A Tryptophan Beside a Belt of Charge: Redesigning a Minibinder, Mutation by Mutation

The most distinctive residue of this site is a tryptophan, carried on a helix near the end of the target's chain, with a proline and a glutamine close by. The target is a nucleotidyl transferase AbiEii/AbiGii toxin family protein from bacteria. The binder is a minibinder of 67 residues, in which one helix is followed by three strands. The structures and the outcomes below were all computed, none measured, so every statement about binding is a prediction.

Target sequence: MQEIRARGAEHVSKLSISTAEATVKIEPNLVLRGAVFSPVEQELSEQAEELFEASATANTLAVADLYGGKLCAALDRQHPRDIFDVKILMDNEGITDEIRTAFVIYLASHDRPMSELLDPNLKAFRQVFEQEFAGMATEDVEYDELVTVRDQLIETIRKTMTENEKKFLLSIKQGQPDWELMPVSGIDQLPAIQWKLINIRKMDKKKQIQSLQKLLAALGL
Starting design: GGFTLSDVEELLAAALRRIREMRKEDPDAEVESIWLQEDPYYGTLTAWVKTKQGDMFRVKMKKPREQ

A model of the two together, with the target as the first chain:
């Protein structure tokens, strides 16, 4: 899809092309972007400048990390633009193992309960769609098409999530993460993961049990 | 991206204010690290603060919508 490439979709185009070999493992650093800062105020200003310059010159997010987060956002807010981007992904490369791995990590670290992204309350987004796509002949996308794509996304995740990935998510919800279930290292160092675990461990026991039951149901267990 | 250096500095200043408030209530509290994270899908920039005691908090900034 040349249009994907024209929009800075070079990451998507490379994913389309390189994944055609099927055996190439993308070993992305799935760490969300972050930097450690000294708490001294004068050093903070200098460190911020250095980080900003490094970030501006280093395009360091792997394609899988980019799409992993986009899948979460699409399920969370169900915005037509996000769903359209998912359509483009599914029409080309599909949801690869690497993208799904990134999605599982973003899901485990997300602000919303995992079950609400895996089994979301479906939103009526026709009004937003008409505001964004009305009169745009070059898009050639129907509203019902995007509704179908959202349903396909939910179903594809349910069908392709592995037993180990499901067990990993459950281990996070139980407050006793089993890092060995995932094929990448460093998940335990992610601040969003650490934050999620702190909050889960502070949960009232009844709420924790209820949350676990919702996650089991969303995982089809 | 859409966050500028000024945005980053503003967020870190807010994190510093929050740290100073924390230390007023617990003078033994000591910051271990500050981690900066951008989320392009939500248009947010987050400063995570971790203490040596293992506690965490965060400060968020949201980019004004461009409409």
């Amino acid at each position: 899809m040349q249009e994907i490439r024209a929009r800075g979709a070079e990451h998507v185009s490379k994913l389309s092309i390189s994944t055609a070999e099927a055996t190439v493992k993308i070993e992305p650093n799935l760490v969300l972007r972050g930097a450690v800062f000294s708490p001294v105020e004068q050093e903070l200003s200098e460190q911020a400048e250095e980080l900003f310059e490094a970030s501006a010159t280093a395009n360091t997010l792997a394609v899988a990390d980019l799409y992993g987060g986009k899948l979460c956002a699409a399920l969370d807010r169900q915005h037509p633009r996000d769903i359209f981007d998912v359509k483009i992904l599914m029409d080309n490369e599909g949801i690869t193992d690497e993208i799904r791995t990134a999605f599982v990590i973003y899901l485990a670290s997300h602000d919303r309960p995992m079950s609400e992204l895996l089994d979301p309350n479906l939103k009526a987004f026709r009004q937003v769609f008409e505001q964004e796509f009305a009169g745009m002949a070059t898009e050639d996308v129907e509203y019902d098409e995007l509704v179908t794509v959202r349903d396909q996304l939910i179903e594809t995740i349910r069908k392709t999530m592995t037993e180990n990935e499901k067990k990993f998510l459950l281990s996070i919800k139980q407050g006793q993460p089993d890092w060995e279930l995932m094929p990448v290292s460093g998940i335990d160092q992610l601040p969003a993961i650490q934050w999620k675990l702190i909050n889960i461990r502070k949960m009232d026991k009844k709420k924790q049990i209820q949350s676990l039951q919702k996650l089991l149901a969303a995982l089809g267990l | 991206g859409g966050f500028t250096l000024s945005d980053v500095e503003e967020l870190l200043a807010a994190a510093l204010r929050r740290i100073r408030e924390m230390r007023k209530e617990d003078p033994d509290a000591e910051v271990e690290s500050i981690w900066l994270q951008e989320d392009p899908y939500y248009g947010t920039l987050t400063a995570w603060v971790k203490t040596k005691q293992g506690d965490m908090f965060r400060v968020k900034m949201k980019k004004p919508r461009e409409q």

The tryptophan is W195. In the starting model the binder's W48 and M56 lay against it and its neighbor P191, while the binder's K50 hydrogen-bonded to Q194. The binder's first strand paired with a target strand through backbone hydrogen bonds from I34 to F37 and from L36 to A35. Its helix set L5 against E49 and F52, and L16 against E41 and L44. Charge framed the rest: the binder's R20 paired with E41, and its R58 and K60 with D111. In the loop after the first strand, the binder's Y41 and Y42 met a helix bearing K70, A73, D76 and R77.

The first round combined four mutations, F3I, L5H, L12A and L16D. Together they likely left complex formation unaffected, and the parent sequence stayed as it was. All four lie in or just before the helix. I3 gained contact with F52, and H5 exchanged that phenylalanine for a hydrogen bond to E49. A12 reached S45, while D16 kept L44 but lost E41. Gains and losses may have offset one another, though the round cannot separate them.

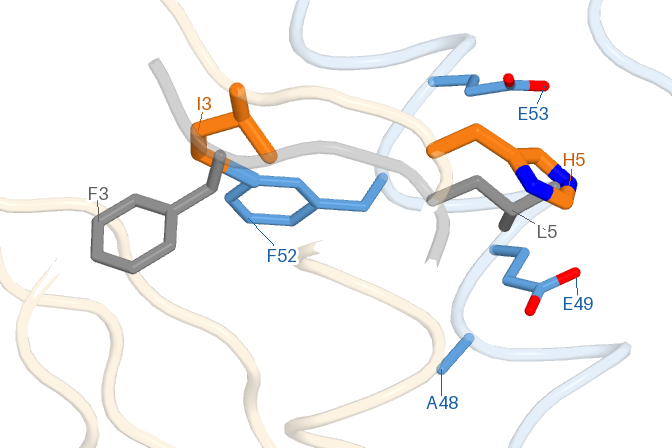
Close-up of L5H and F3I, with the old side chains in gray, the new ones in orange and the target's A48, E49, F52 and E53 in blue. Only one of the repeated predictions is pictured each time, with dashes for its possible hydrogen bonds; a bond that most other predictions lack is treated as absent in the text.

The second round made one mutation, M56F. After it, the binder was predicted to bind less tightly, and the parent sequence was kept. M56, on the third strand, had touched P191, Q194, W195 and I198 of the target. F56 held on to the last three but lost P191. A plausible inference is that a long, flexible methionine suits this mixed patch better than a stiff ring.

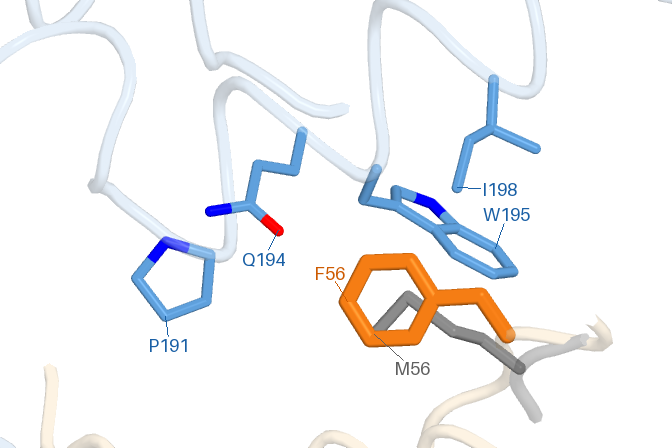
Close-up of M56F beside the target's P191, Q194, W195 and I198.

In the third round Y41D was assessed, and the binder was predicted to outperform the parent sequence, so the mutation was carried forward. Y41 sits in the loop after the first strand. The tyrosine had packed on L66, G69, K70 and A73 and hydrogen-bonded to the backbone of L66. D41 gave up L66 and G69, but formed a salt bridge with K70 and a hydrogen bond to that residue's backbone. The binder's own backbone kept its hydrogen bond to R77. The likely reason is charge, an acid meeting a lysine, even with the target's acidic D82 nearby.

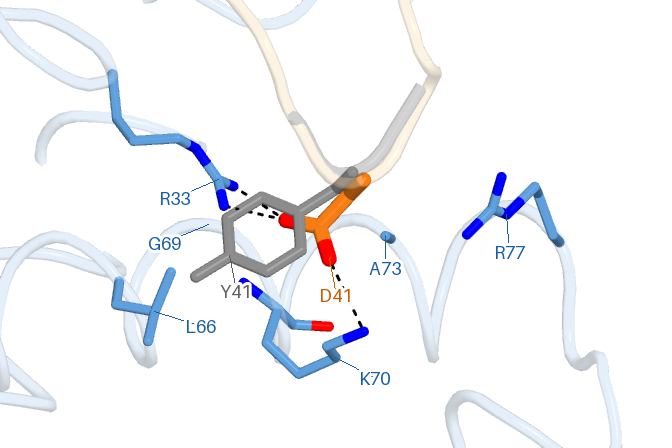
Close-up of Y41D, the old binder laid onto the new pose, with the target's R33, L66, G69, K70, A73 and R77.

The fourth round brought together L16I, P40V, Y42D and M56F. The set was predicted to weaken binding to the target by a wide margin, and it was dropped. In the parent sequence, L16 now lay only loosely near I17, T19 and V24, and P40 rested on R33. Y42 packed on A73 and R77 and hydrogen-bonded to D76 and H110, and M56 held its patch around W195. The model gave no dependable placement for the new side chains, so the contacts cannot say which mutation did the harm.

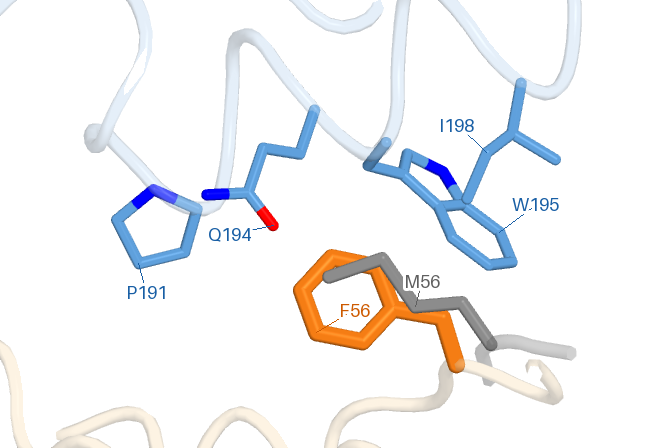
Close-up of M56F, with the target's P191, Q194, W195 and I198.

The fifth round introduced Q37E, D39N, F57L and R58P, and what the prediction showed was much looser binding. The parent sequence stood. Q37 and F57 had made only slight contact with the target, and D39 none. R58, on the third strand, had held a salt bridge with D111. P58 touched W195 instead, and M56 lost Q194. Since proline carries no charge, the lost salt bridge probably contributed, but four mutations were made at once.

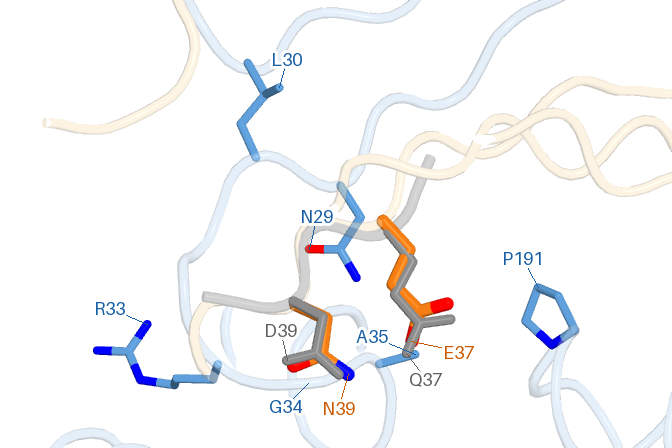
Close-up of Q37E and D39N near the target's N29, L30, R33, G34, A35 and P191.

In the sixth round, once D41F and M56F were introduced together, the binder became a much weaker binder by prediction, and neither was kept. F41 packed on L66, G69, K70 and Y106, but it could not form the salt bridge with K70 that D41 had made. F56 this time touched the same four target residues as the methionine, so its contacts offer no explanation. Losing the charge at position 41 is a reasonable suspect, though not an isolated one.

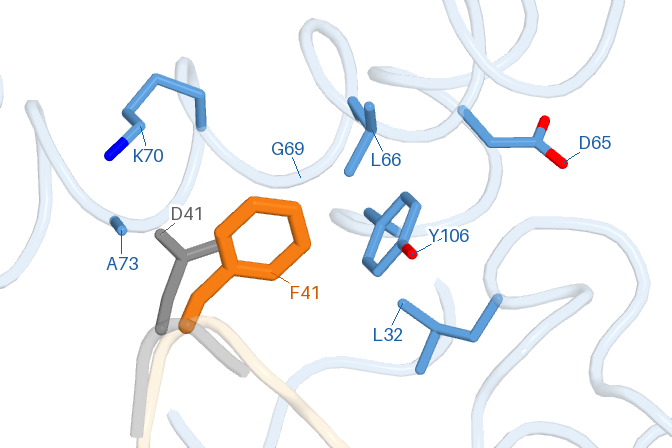
Close-up of D41F among the target's L32, D65, L66, G69, K70, A73 and Y106.

The seventh round paired K50L with M56L. The pair likely disfavored complex formation, and the parent sequence was retained. K50, on the second strand, had hydrogen-bonded to Q194, whereas L50 made no steady contact with the target. L56 kept Q194, W195 and I198 but lost P191. Leucine has no polar group to offer a glutamine, which may explain part of the loss; the share due to position 56 is unknown.

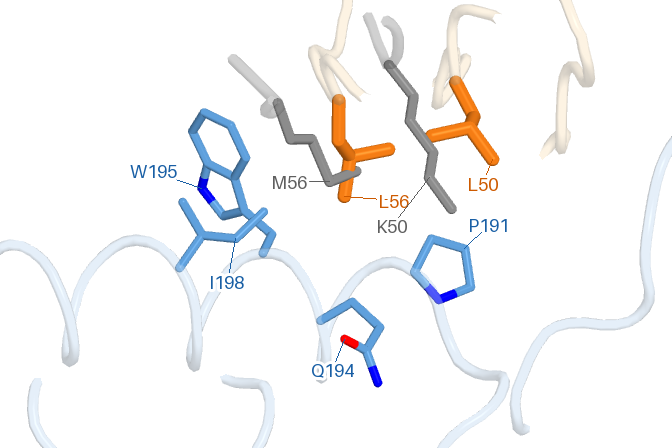
Close-up of M56L and K50L, with the target's P191, Q194, W195 and I198.

The eighth round tried Q37W alone. After this mutation the binder was predicted to bind about as before, and the parent sequence did not change. Residue 37 is on the first strand. The glutamine had only grazed G34 and P191, while W37 packed on R33, L190 and P191. L5 also regained E49 and F52, but the binder's E9 came near the like-charged E49 and L12 lost I17. The extra aromatic contact did not translate into a predicted gain here.

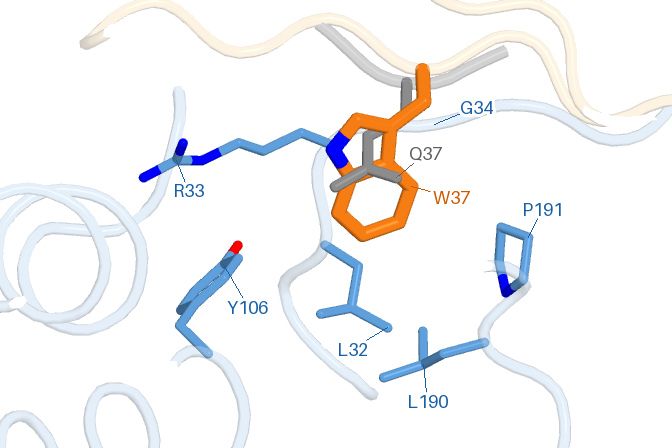
Close-up of Q37W, the old binder laid onto the new pose, with the target's L32, R33, G34, Y106, L190 and P191.

In the ninth round D39E and W48L were assessed together, and the binder was predicted to fall far short of the parent sequence, which was kept. D39 had no steady contact to lose. W48, on the second strand, had packed on P191, A192 and W195. The new side chains could not be placed with confidence, but replacing a broad aromatic surface with a smaller leucine may well have cost contact at W195.

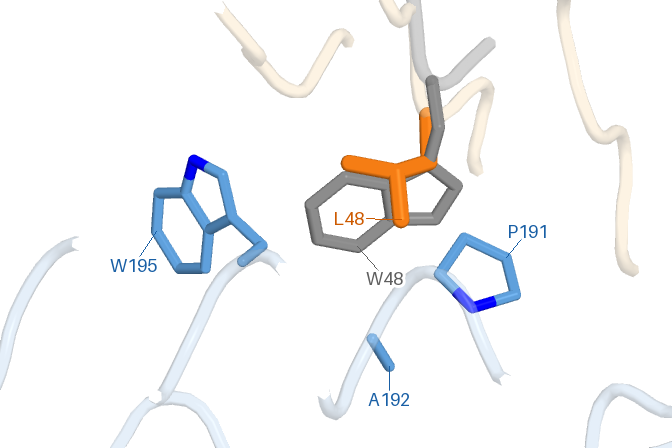
Close-up of W48L against the target's P191, A192 and W195.

The tenth round combined L16R, S33W, W35Q and Q37W. The combination was predicted to strengthen binding to the target, and all four mutations were carried forward. R16 packed on E41 and L44, and W33 on P191. Q35 touched V36 as well as P191, and W37 reached R33, G34, L190 and P191. L5 added A48 and F52, and the binder's V31 settled on P39. Arginine's positive charge beside E41 and the added aromatic surface at P191 are plausible contributors. Q37W alone had made no predicted difference, but the round does not show which of its companions mattered.

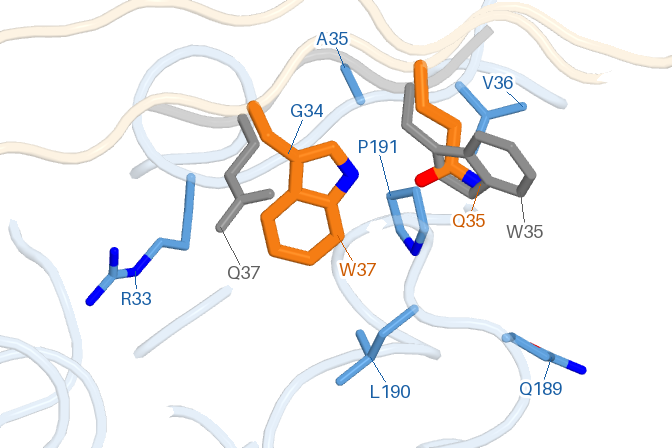
Close-up of W35Q and Q37W, the old binder laid onto the new pose, with the target's R33, G34, A35, V36, Q189, L190 and P191.

The eleventh round introduced L5I, R16E, I34E and E38R, and the prediction was far looser binding, so the parent sequence remained. L5 had packed on A48, E49 and F52, and R16 on E41 and L44. I34 had packed on L44 and paired by backbone with F37, and E38 had paired by backbone with R33. None of the four new residues kept a steady contact, and the binder sat differently on the target. Placing acids near E41 and the greasy L44 may have contributed, but no single mutation can be blamed.

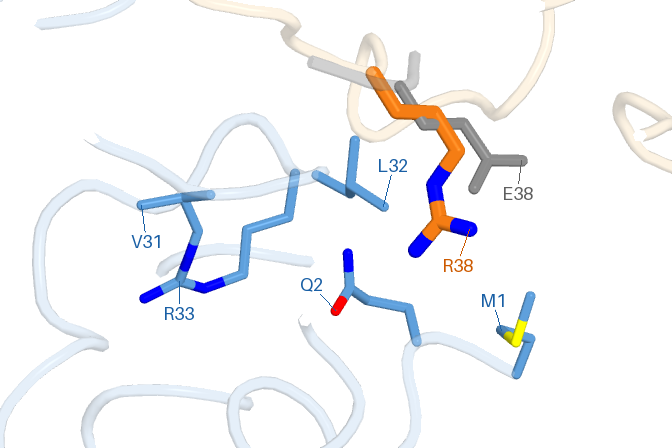
Close-up of E38R near the target's M1, Q2, V31, L32 and R33.

In the twelfth round, once K50R and F57L were introduced, the binder became a tighter binder by prediction, and both were carried forward. R50 kept the hydrogen bond to Q194 and also packed on it. L57, like the phenylalanine before it, only brushed W195. R58 gained contact with W195 while keeping D111. Arginine's larger polar head may explain the extra contact with Q194, but F57L was never tested apart from it.

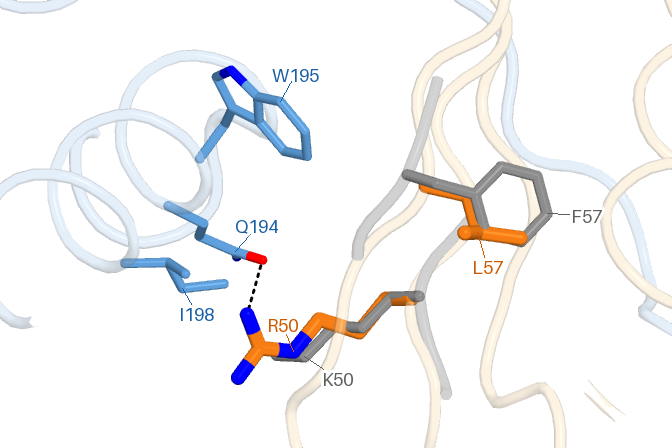
Close-up of K50R and F57L, with the target's Q194, W195 and I198.

The thirteenth round joined G1K to Q35E. Together they likely disfavored complex formation, and the parent sequence was kept. G1, at the start of the chain, had barely met N29, and K1 found no steady contact. E35 kept P191 but lost V36, and the pose changed. A full negative charge is probably less at home than a neutral glutamine beside valine and proline.

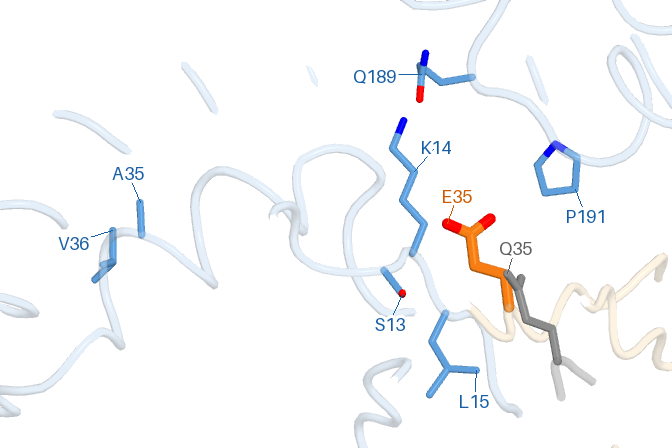
Close-up of Q35E, with the target's S13, K14, L15, A35, V36, Q189 and P191.

The fourteenth round made Y42S, W48Y, R50K and R58K. With these in place, the binder was predicted to bind less tightly, and the parent sequence stood. S42 lost the packing on A73 and the hydrogen bonds to D76 and H110. Y48 still touched P191, A192 and W195. K50 kept its hydrogen bond to Q194 but not the packing, and K58 kept both D111 and W195. The small serine left the clearest gap, which may account for some of the loss.

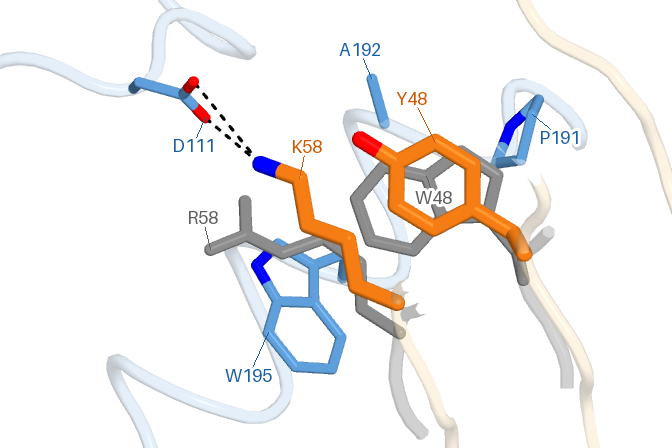
Close-up of W48Y and R58K beside the target's D111, P191, A192 and W195.

In the fifteenth round G1Q was assessed alone, and the binder was predicted to perform like the parent sequence, which was left unchanged. Q1 lost the faint contact with N29, while E38 and L45 each gained one with L32. The first residue seems to carry little of the interface.

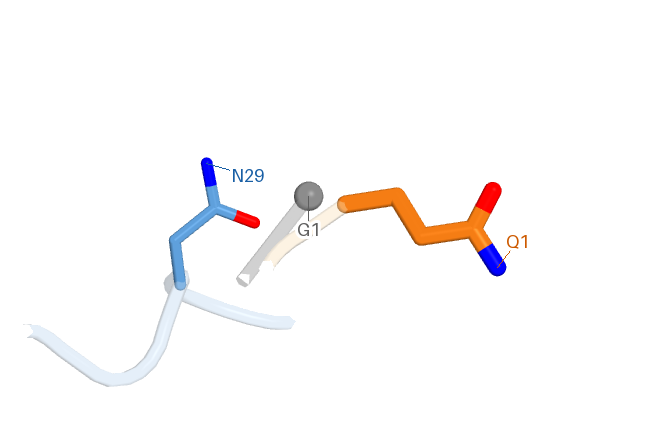
Close-up of G1Q near the target's N29.

The sixteenth round combined Y42W and R65L. The pair was predicted to leave binding to the target unchanged, and the parent sequence was kept. W42 lost the hydrogen bonds to D76 and H110 but packed on A73, D76 and R77. L65 made no steady contact, though it removed an arginine lying close to the target's R77 and R81. Aromatic packing and the relief of like charge may have balanced the lost hydrogen bonds.

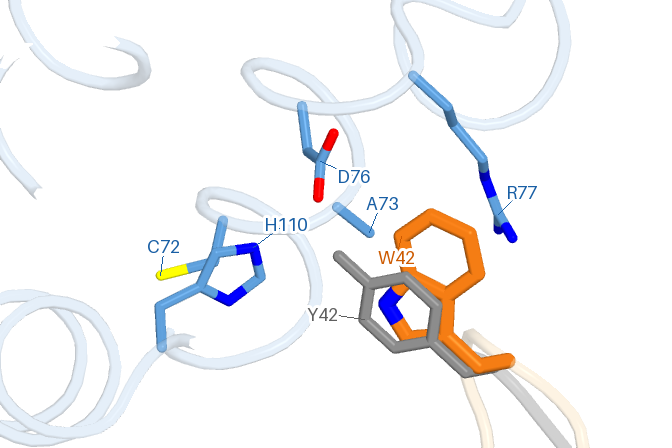
Close-up of Y42W among the target's C72, A73, D76, R77 and H110.

The seventeenth round introduced R50Y alone, and what the prediction showed was looser binding, so the mutation was not kept. Y50 still hydrogen-bonded to Q194 and gained A6. The pose shifted, however, and contacts were lost elsewhere: L5 with F52, R16 with L44 and W33 with P191. Keeping the hydrogen bond was evidently not enough, and the bulkier ring may have disturbed the fit.

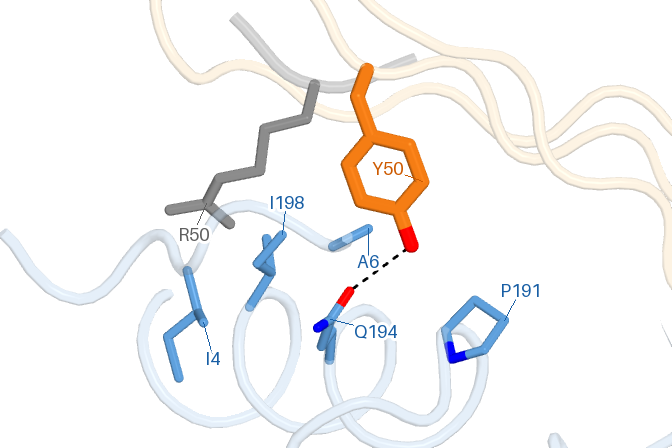
Close-up of R50Y, with the target's I4, A6, P191, Q194 and I198.

No later mutation displaced the parent sequence set in the twelfth round, so it is the best design overall. It was predicted to bind far better than the starting design, from which it differs by Y41D, L16R, S33W, W35Q, Q37W, K50R and F57L.

Best design: GGFTLSDVEELLAAARRRIREMRKEDPDAEVEWIQLWEDPDYGTLTAWVRTKQGDMLRVKMKKPREQ

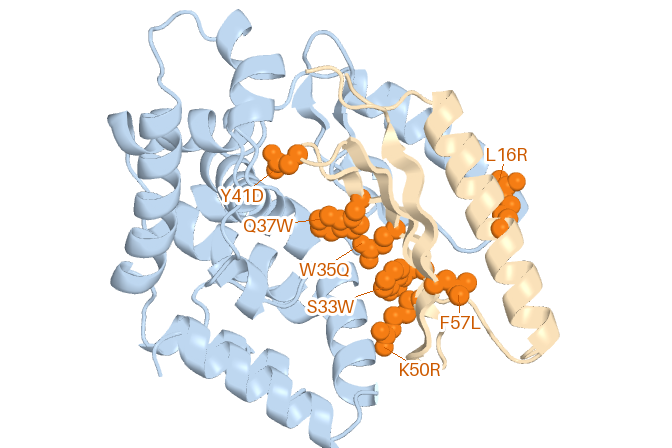
The whole complex, with the target in pale blue, the binder in pale orange and the side chains that differ from the starting design as orange spheres.

What the predictions favor is a binder that treats this site as two surfaces. Around P191 and W195 they favor broad, greasy side chains: tryptophan at 48 and methionine at 56. Phenylalanine at 56 lost predicted ground alone, and leucine did so alongside K50L. Tryptophans at 33 and 37 belonged to a winning set, though the one at 37 gave no predicted gain by itself. At 35, neutral glutamine looks safer than glutamate.

Around that patch, charge and polarity should match. Position 41 favors an acid facing K70. Position 50 favors a long, basic side chain at Q194, with arginine the best supported and tyrosine or leucine best avoided. Position 58 favors a positive charge facing D111, and proline there looks risky. Arginine at 16 suits E41, while acids there gave mixed results, breaking even in one set and failing in another. Position 42 seems to want a large aromatic, since tryptophan held level while serine and aspartate appeared only in losing sets. On the helix and first strand, L5 and I34 are best left greasy, although L5H was tolerated in one set. Position 1 appears free to vary. Many of these mutations were tried only in company, so the lessons drawn from them are leads to test one at a time.